Scientist: The target is ubiquitin-like protein 5 from Chromadorea: MASQTQGIQQLLAAEKRAAEKINEARKRKNQHLSPSEASKPLFSDRFRRVPKPVKMIEVTVNDRLGKKVRVKCNPNDTIGDLKKLIAAQTGTRHEKIVLKKWYVIYKDHITLMDYEIHDGFNFELYYQ

The starting binder is a nanobody: EVQLVESGGGLVQAGGSLRLSCVASGILFSDYPNAWYRQPPGNERDWVATILGSRTEYADSVKGRFTVSRDNAKNTLYLQMNSLEPEDTATYYCWDEYYGIWGQGTLVTVSS

Structure prediction before any mutation:
């Protein structure tokens, strides 16, 4: 009963976090086109942030014909990146792939982490 | 014209090694995945390996024995096959996801 509403709110929160990250990346990219960027010290960039722990996860993708594909991926992958991996394992093009769960269509630019997708998650695979 | 051409197949004894090549012409390999597939005689085409940048993935049946790589300067995809088994006998195909095209295939026969 409440789990469907909670799932929708989690997806909306993931979309909001992804949108904020995209806006921050655009701002940094525009600042990086500045001619003065090339003169900055390099040693501080190597220690500016701690690399996030990257633990591979495995998701399953189930199509309408009952075919099940297991795909190893990174939580930092976007849904678009995952579609490319699925396409490679199924001999299709990523542009034809739609990933769903319940009534939610997962958007290409949002990461698996932002959608809170964990090891063992099962997607429903559709073709467009 | 746009095409993928595999080569390097042949007859090899079990335990042996082969290196397959897939040369792209009319296109350059992109930031999209490439893959190797194989089709055993009388069977469906099965996924073998995928490469996307530095990431590689393998079917369970070949993991640890096969290595996929790509040389962008030579516009060539490779499959190094070690410790070959008779069950590896198949026609091997390369595939490019960006253009959605297959190569013509190269036959690998592993005798016991």
């Amino acid at each position: 009963m409440a789990s469907q509403t909670q799932g929708i709110q989690q997806l909306l929160a993931a979309e909001k976090r992804a949108a904020e990250k995209i806006n921050e990346a655009r701002k940094r990219k525009n600042q990086h086109l500045s001619p003065s960027e090339a003169s900055k010290p390099l040693f501080s960039d190597r220690f500016r942030r701690v690399p996030k722990p990257v633990k591979m996860i495995e998701v399953t993708v189930n199509d309408r014909l009952g075919k099940k594909v297991r795909v190893k991926c990174n939580p930092n992958d976007t849904i678009g990146d995952l579609k490319k991996l699925i396409a490679a394992q199924t001999g299709t093009r990523h542009e034809k792939i739609v990933l769903k769960k319940w009534y939610v269509i997962y958007k290409d630019h949002i990461t698996l982490m932002d959608y809170e997708i964990h090891d063992g998650f099962n997607f429903e695979l559709y073709y467009q | 014209e746009v095409q993928l051409v595999e080569s390097g197949g042949g007859l090899v004894q079990a335990g042996g090694s082969l290196r397959l090549s897939c040369v792209a012409s009319g296109i350059l390999f992109s930031d999209y995945p490439n893959a190797w597939y194989r089709q055993p005689p009388g069977n469906e085409r099965d996924w073998v390996a995928t490469i996307l940048g530095s990431r590689t993935e393998y079917a369970d049946s070949v993991k640890g024995r096969f290595t996929v790589s790509r040389d962008n300067a030579k516009n060539t995809l490779y499959l190094q096959m070690n410790s070959l088994e008779p069950e590896d006998t198949a026609t091997y195909y390369c595939w490019d996801e960006y253009y959605g095209i297959w190569g013509q295939g190269t036959l690998v026969t592993v005798s016991s």

Where do they meet?

Colleague: Mainly along the target's helix from Lys84 to Thr90 and the following stretch to His94, with Lys72 and Asp77 nearby. The binder's Tyr32 and Pro33 rest against target Lys84, its framework Tyr37 hydrogen-bonds to the target backbone from Ala88 to Gly91, and its Glu97 hydrogen-bonds to target His94. Numbering is sequential along each chain, not by an antibody scheme. All structures and effects on binding here are computed, not measured.

Scientist: How does the binder substitution Tyr98Gln affect affinity?

Colleague: Predicted affinity increases, and this becomes the best design so far. Both residues at this CDR3 position make a backbone hydrogen bond to target Arg93, so the contacts don't explain the gain.

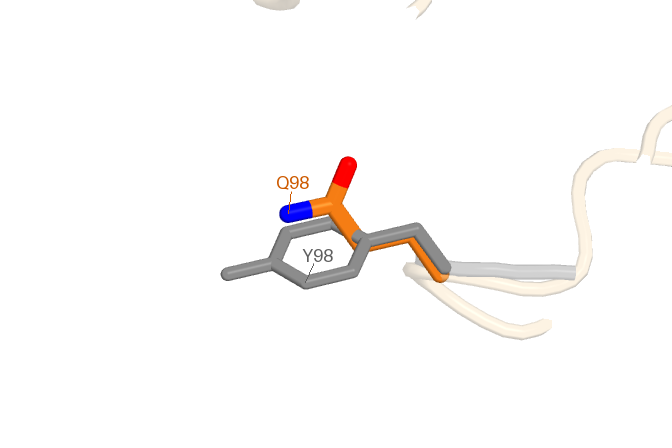
Tyr98Gln, with the old side chain gray and the new one orange; target residues, blue in close-ups, are too distant to appear here. Throughout, dashed lines are the polar contacts of just the one model drawn; the text goes by what most predictions agree on, which may be fewer bonds.

Scientist: How does the Tyr32Trp variant bind compared with that design?

Colleague: It is predicted to bind more weakly, so Tyr32 stays. Either ring at this CDR1 position lies against target Lys84 and His94. The larger indole finds no new partner and may fit less comfortably beside the existing ones.

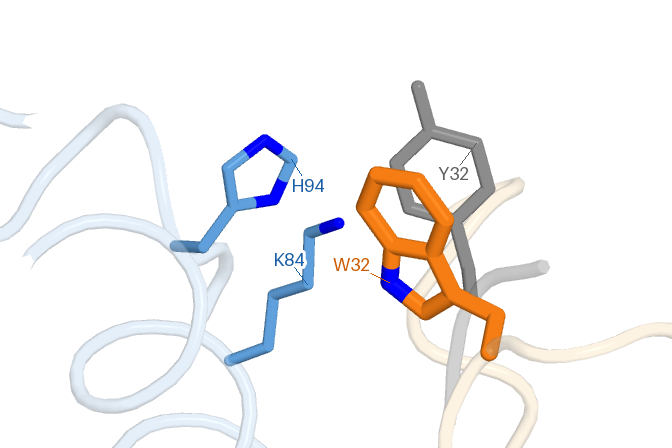
Tyr32Trp beside target Lys84 and His94.

Scientist: Following Arg55Phe, how does the binder compare?

Colleague: It binds far worse in the prediction. Arg55, in CDR2, forms a salt bridge with target Asp77, whereas the variant has no reliable placement on the target. A neutral ring cannot pair with a carboxylate, which probably contributes.

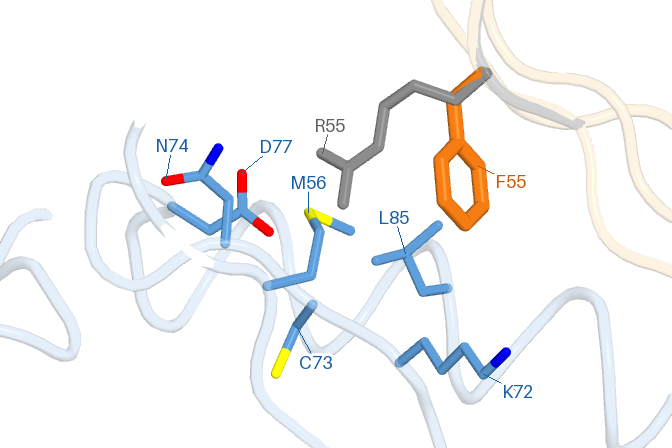
Arg55Phe laid onto the earlier pose, near target Lys72, Asn74 and Asp77.

Scientist: Say we put in Leu52Gln. Gain, loss, or no real change?

Colleague: A large predicted loss. Leu52 in CDR2 only grazes target Lys84 and Leu85, yet with glutamine no convincing complex forms. A polar amide may be poorly accommodated beside those largely hydrocarbon side chains.

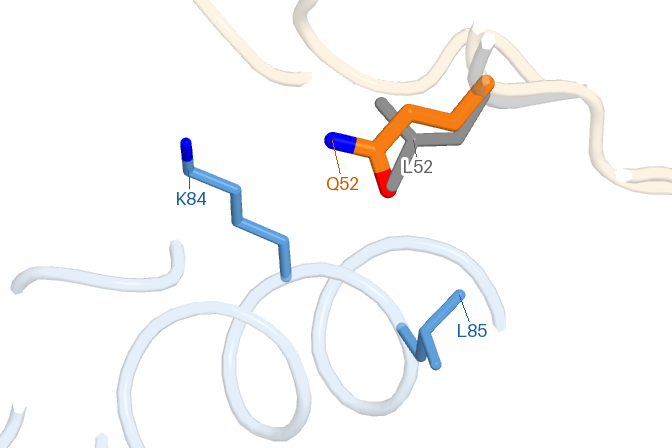
Leu52Gln laid onto the earlier pose, with target Lys84 and Leu85.

Scientist: What does Gln98Asp do to affinity?

Colleague: Computed affinity decreases, so Gln98 is kept. The backbone hydrogen bond to target Arg93 persists, and aspartate makes no salt bridge with that arginine despite the opposite charge. The contacts leave the decline unexplained.

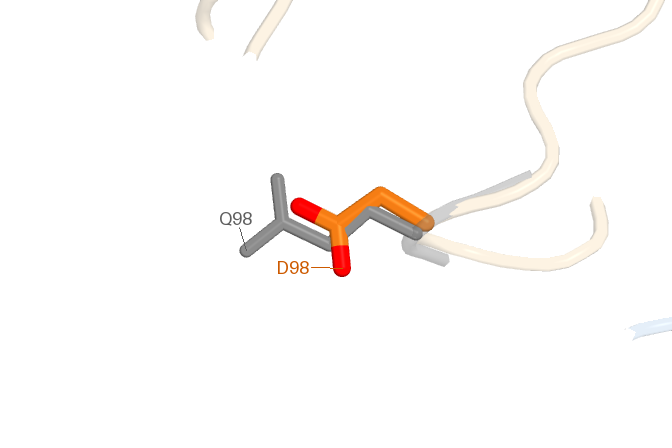
Gln98Asp, with no target residue near enough to draw.

Scientist: How does Asp31Glu bind relative to the best design so far?

Colleague: It is expected to bind about as well, and Asp31 stays. Both acids at this CDR1 position merely brush target Lys84. The extra methylene lengthens the side chain without creating a salt bridge.

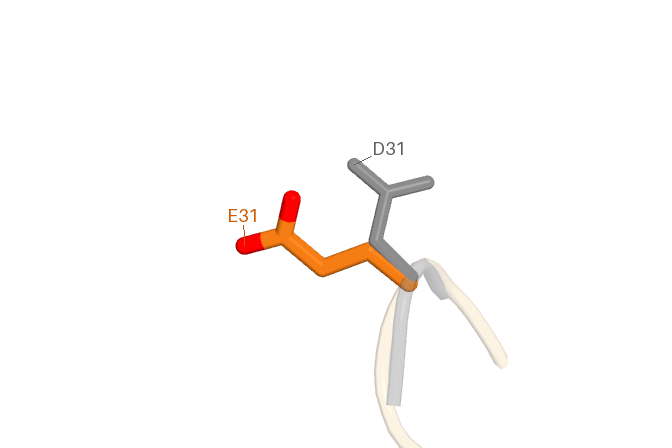
Asp31Glu, with no target residue within drawing distance.

Scientist: How does the binder fare after Arg55Ile?

Colleague: Far worse, by the prediction. The salt bridge to target Asp77 is gone, and the binder's position becomes uncertain. Short, branched isoleucine offers neither the charge of arginine nor its reach.

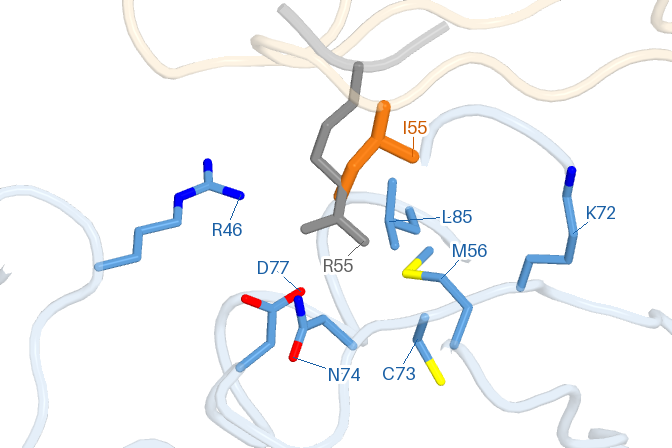
Arg55Ile among target residues including Met56, Asn74 and Asp77.

Scientist: Suppose we use Arg55Met. Gain, loss, or no real change?

Colleague: A predicted loss. The binder adopts a different pose, in which Met55 lies against target Leu42 and Lys84 instead of pairing with Asp77. Its flexibility may help it find other contacts, but these don't appear to make up for the arginine.

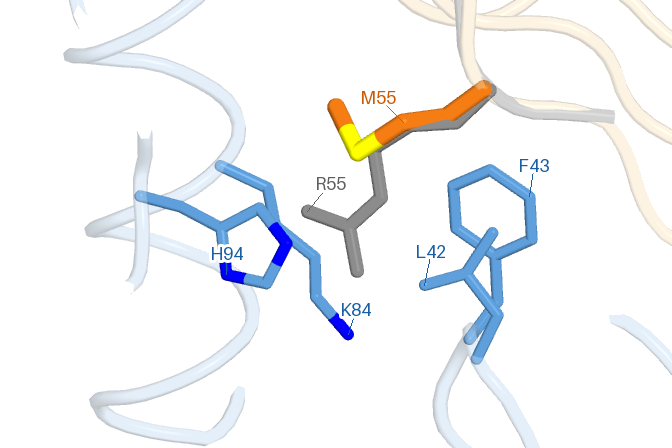
Arg55Met, with the old binder laid onto the new pose, near target Leu42, Phe43, Lys84 and His94.

Scientist: What is the effect of Leu52Pro on affinity?

Colleague: Predicted affinity falls sharply. Leucine's light contact with target Lys84 and Leu85 gives way to an unsettled complex. Proline restricts the backbone and removes an amide hydrogen, so it may distort CDR2.

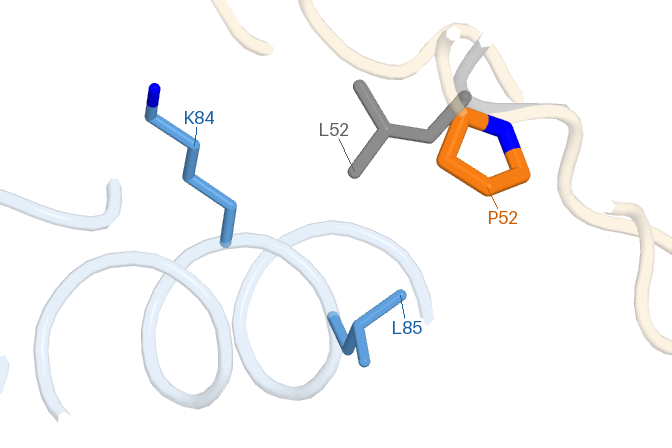
Leu52Pro superimposed on the earlier pose, beside target Lys84 and Leu85.

Scientist: How does the Trp95Glu variant bind by comparison?

Colleague: Much more weakly, as modelled. Trp95 in CDR3 covers target Gly91 and Thr92, and with glutamate no dependable pose emerges. Glycine leaves backbone exposed for a flat ring to lie against, whereas burying a charge there would probably be costly.

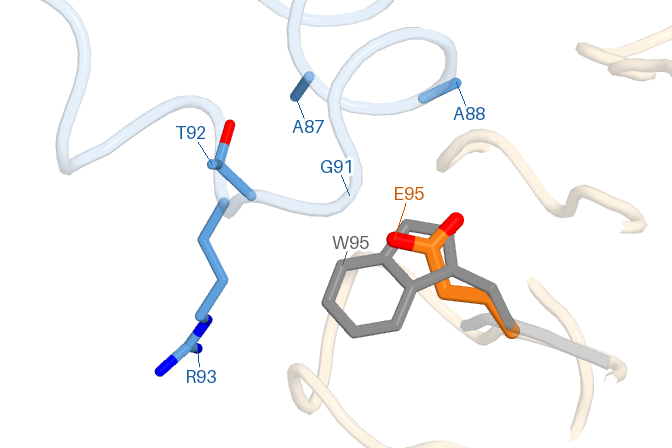
Trp95Glu laid onto the earlier pose, near target Ala88, Gly91 and Thr92.

Scientist: Following Leu52Ala, how does binding compare?

Colleague: It is predicted to be comparable, and Leu52 is retained. Where leucine skimmed target Lys84 and Leu85, alanine meets target Phe47. Elsewhere, binder Asp31 gains packing and a salt bridge with target Arg48, and binder Tyr32 trades target His94 for Phe43. Binder Pro33 and Thr50 both lose target Ala88. These changes may offset each other, so a similar outcome need not mean an unchanged interface.

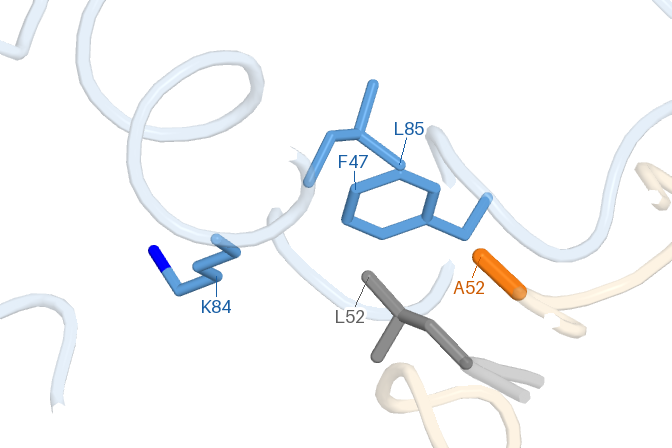
Leu52Ala with target Phe47, Lys84 and Leu85.

Scientist: Say we introduce Gln98Trp. Gain, loss, or neither?

Colleague: A large computed loss. Gln98 makes its backbone hydrogen bond to target Arg93, but the variant cannot be placed with confidence. The bulky indole might disturb CDR3, though size alone can't explain this position, since the smaller aspartate also falls short.

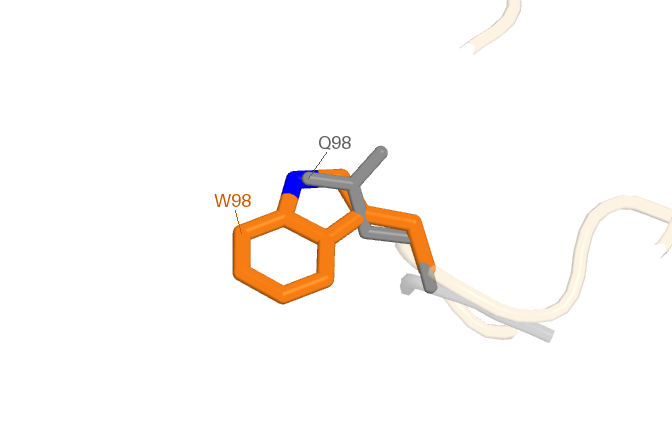
Gln98Trp, with no target residue close enough to show.

Scientist: How does Leu52Thr affect affinity?

Colleague: Modelled affinity drops steeply. The glancing contact with target Lys84 and Leu85 is replaced by no clear binding arrangement. Since alanine is tolerated, lost bulk is unlikely to be the whole cause. Polarity, as with glutamine, or branching near the backbone may be responsible.

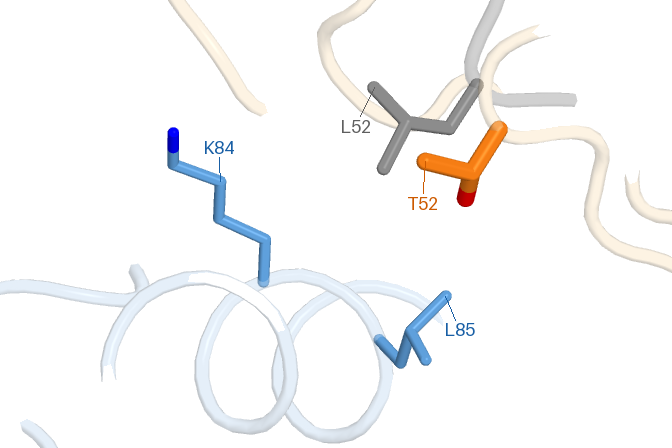
Leu52Thr beside target Lys84 and Leu85.

Scientist: How does Pro33Arg bind compared with the best design so far?

Colleague: It is predicted to bind far more weakly. Pro33 in CDR1 sits against target Lys84 and Ala88, and the arginine variant finds no trustworthy pose. A long cation could crowd the helix and repel that lysine, and losing proline may also loosen the loop.

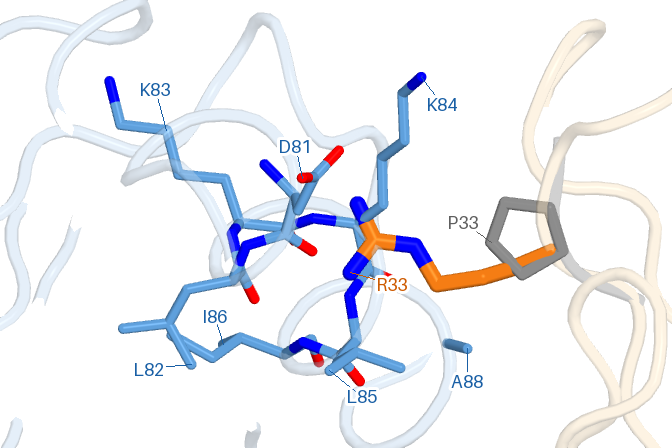
Pro33Arg laid onto the earlier pose, near target Lys84, Leu85 and Ala88.

Scientist: And how does the binder compare after Trp95Gln?

Colleague: It is expected to bind far worse. The ring over target Gly91 and Thr92 is lost, and the complex is poorly defined. Neutral glutamine suffers as glutamate does, which suggests that this patch needs a nonpolar face and that charge is not the only problem.

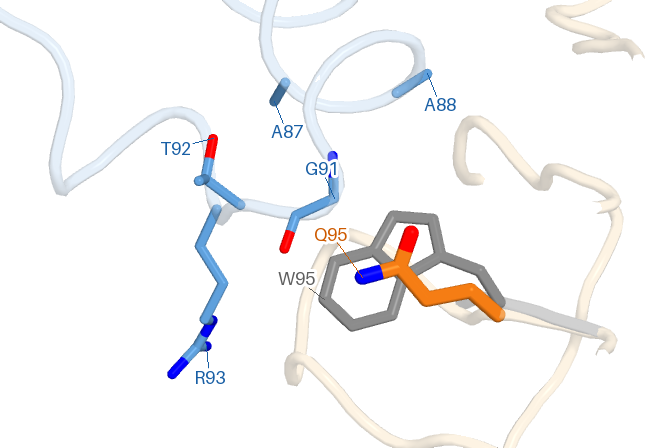
Trp95Gln superimposed on the earlier pose, with target Ala88, Gly91 and Thr92.

Scientist: Suppose we make Arg55Tyr. Gain, loss, or no real change?

Colleague: A large predicted loss, with no credible pose. Tyrosine's hydroxyl can donate a hydrogen bond, but apparently cannot stand in for the salt bridge to target Asp77. Arg55 stays.

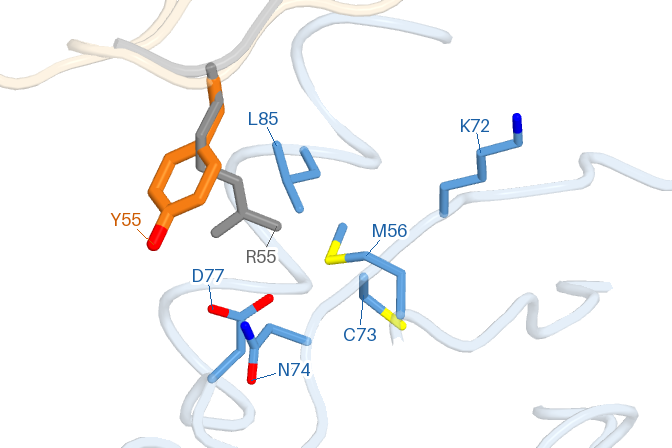
Arg55Tyr laid onto the earlier pose, near target Lys72, Asn74 and Asp77.

Scientist: What does Gly100Lys do to affinity?

Colleague: Computed affinity decreases greatly. Gly100 in CDR3 is just within reach of target Arg93, and lysine leaves the binder without a settled position. Repulsion between the positive charges is plausible, as is a loop shape that depends on glycine.

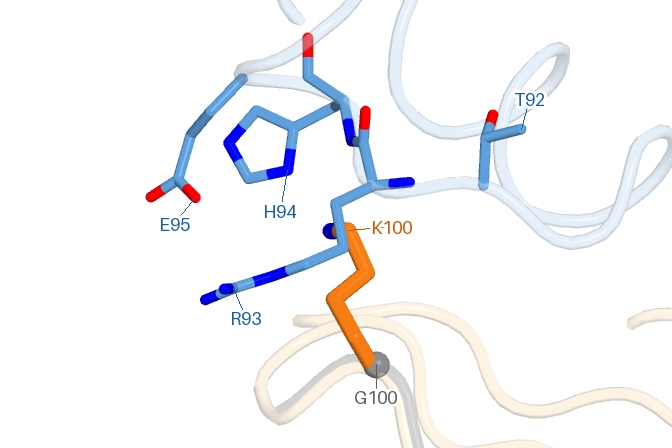
Gly100Lys laid onto the earlier pose, beside target Thr92, Arg93, His94 and Glu95.

Scientist: How does the Trp95Phe variant bind by comparison?

Colleague: It is predicted to bind much more tightly, and Phe95 joins Gln98 in the best design so far. Phenylalanine keeps the contacts with target Gly91 and Thr92 and adds Ala88. Binder Glu97 also gains contact with that alanine, while binder Thr50 loses it. The smaller ring may seat more snugly at the helix end while preserving the nonpolar face that glutamate and glutamine lack.

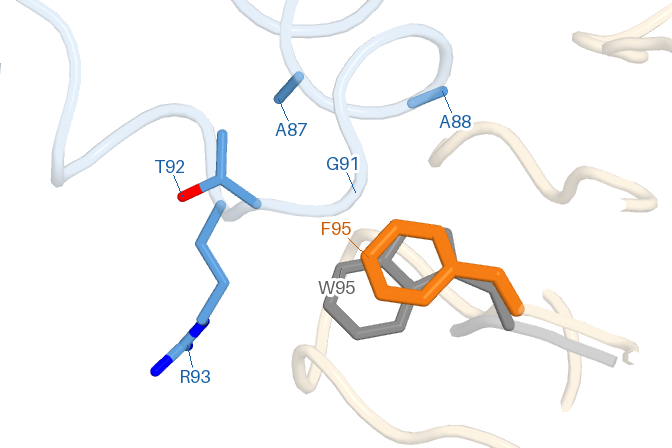
Trp95Phe with target Ala87, Ala88, Gly91, Thr92 and Arg93.

Scientist: Following Glu57Gln, how does the binder compare with that design?

Colleague: It binds better in the prediction, and the substitution is kept. Glu57 in CDR2 simply rests against target Lys72. Glutamine touches target Val71 as well, and hydrogen-bonds to the backbone of target Arg70 and Lys72. An amide can both donate and accept hydrogen bonds, which probably suits this strand better than a carboxylate that only accepts.

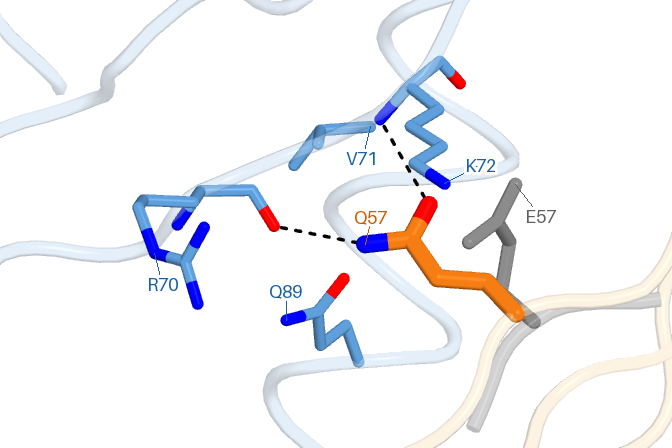
Glu57Gln with target Arg70, Val71, Lys72 and Gln89.

Scientist: Which design is best overall?

Colleague: Glu57Gln + Trp95Phe + Tyr98Gln, which has a confidently modelled interface and is predicted to bind far better than the start. Its sequence is: EVQLVESGGGLVQAGGSLRLSCVASGILFSDYPNAWYRQPPGNERDWVATILGSRTQYADSVKGRFTVSRDNAKNTLYLQMNSLEPEDTATYYCFDEQYGIWGQGTLVTVSS

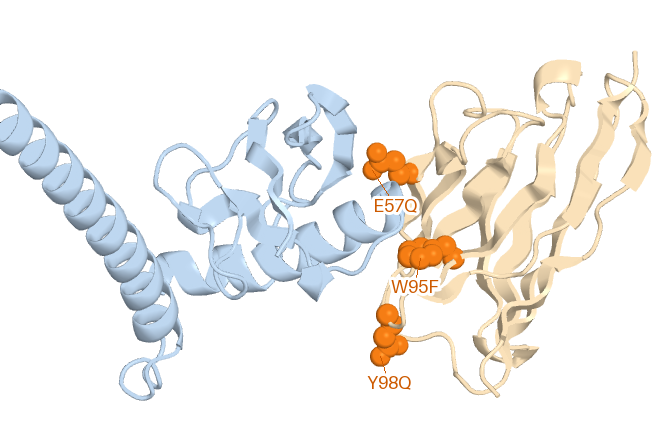
The whole final complex, with the target pale blue, the binder pale orange and the side chains that differ from the start as orange spheres.

Scientist: So what does this target want from a binder?

Colleague: The predictions favor compact nonpolar packing around the end of the target's helix, flanked by specific polar contacts. In the binder, that means phenylalanine at 95 over target Ala88, Gly91 and Thr92, with Tyr32 and Pro33 against target Lys84. They favor arginine at 55 to pair with target Asp77, and glutamine at 57 to bond with the target's strand backbone. Glutamine is also preferred at binder position 98, for reasons the contacts don't reveal.

The binder's Tyr37 and Glu97 supply hydrogen bonds, its Trp47 and Trp102 add packing, and its Asp60 pairs with target Arg70 in the final complex, though no variant tests these positions.

As for what to avoid in the binder, the predictions disfavor uncharged replacements at 55, polar side chains at 95, arginine at 33, lysine at 100, tryptophan at 32 or 98, and aspartate at 98. Position 52 accepts leucine or alanine but not glutamine, threonine or proline. Like Gly100, it shows that a residue making only slight contact is not necessarily free to change.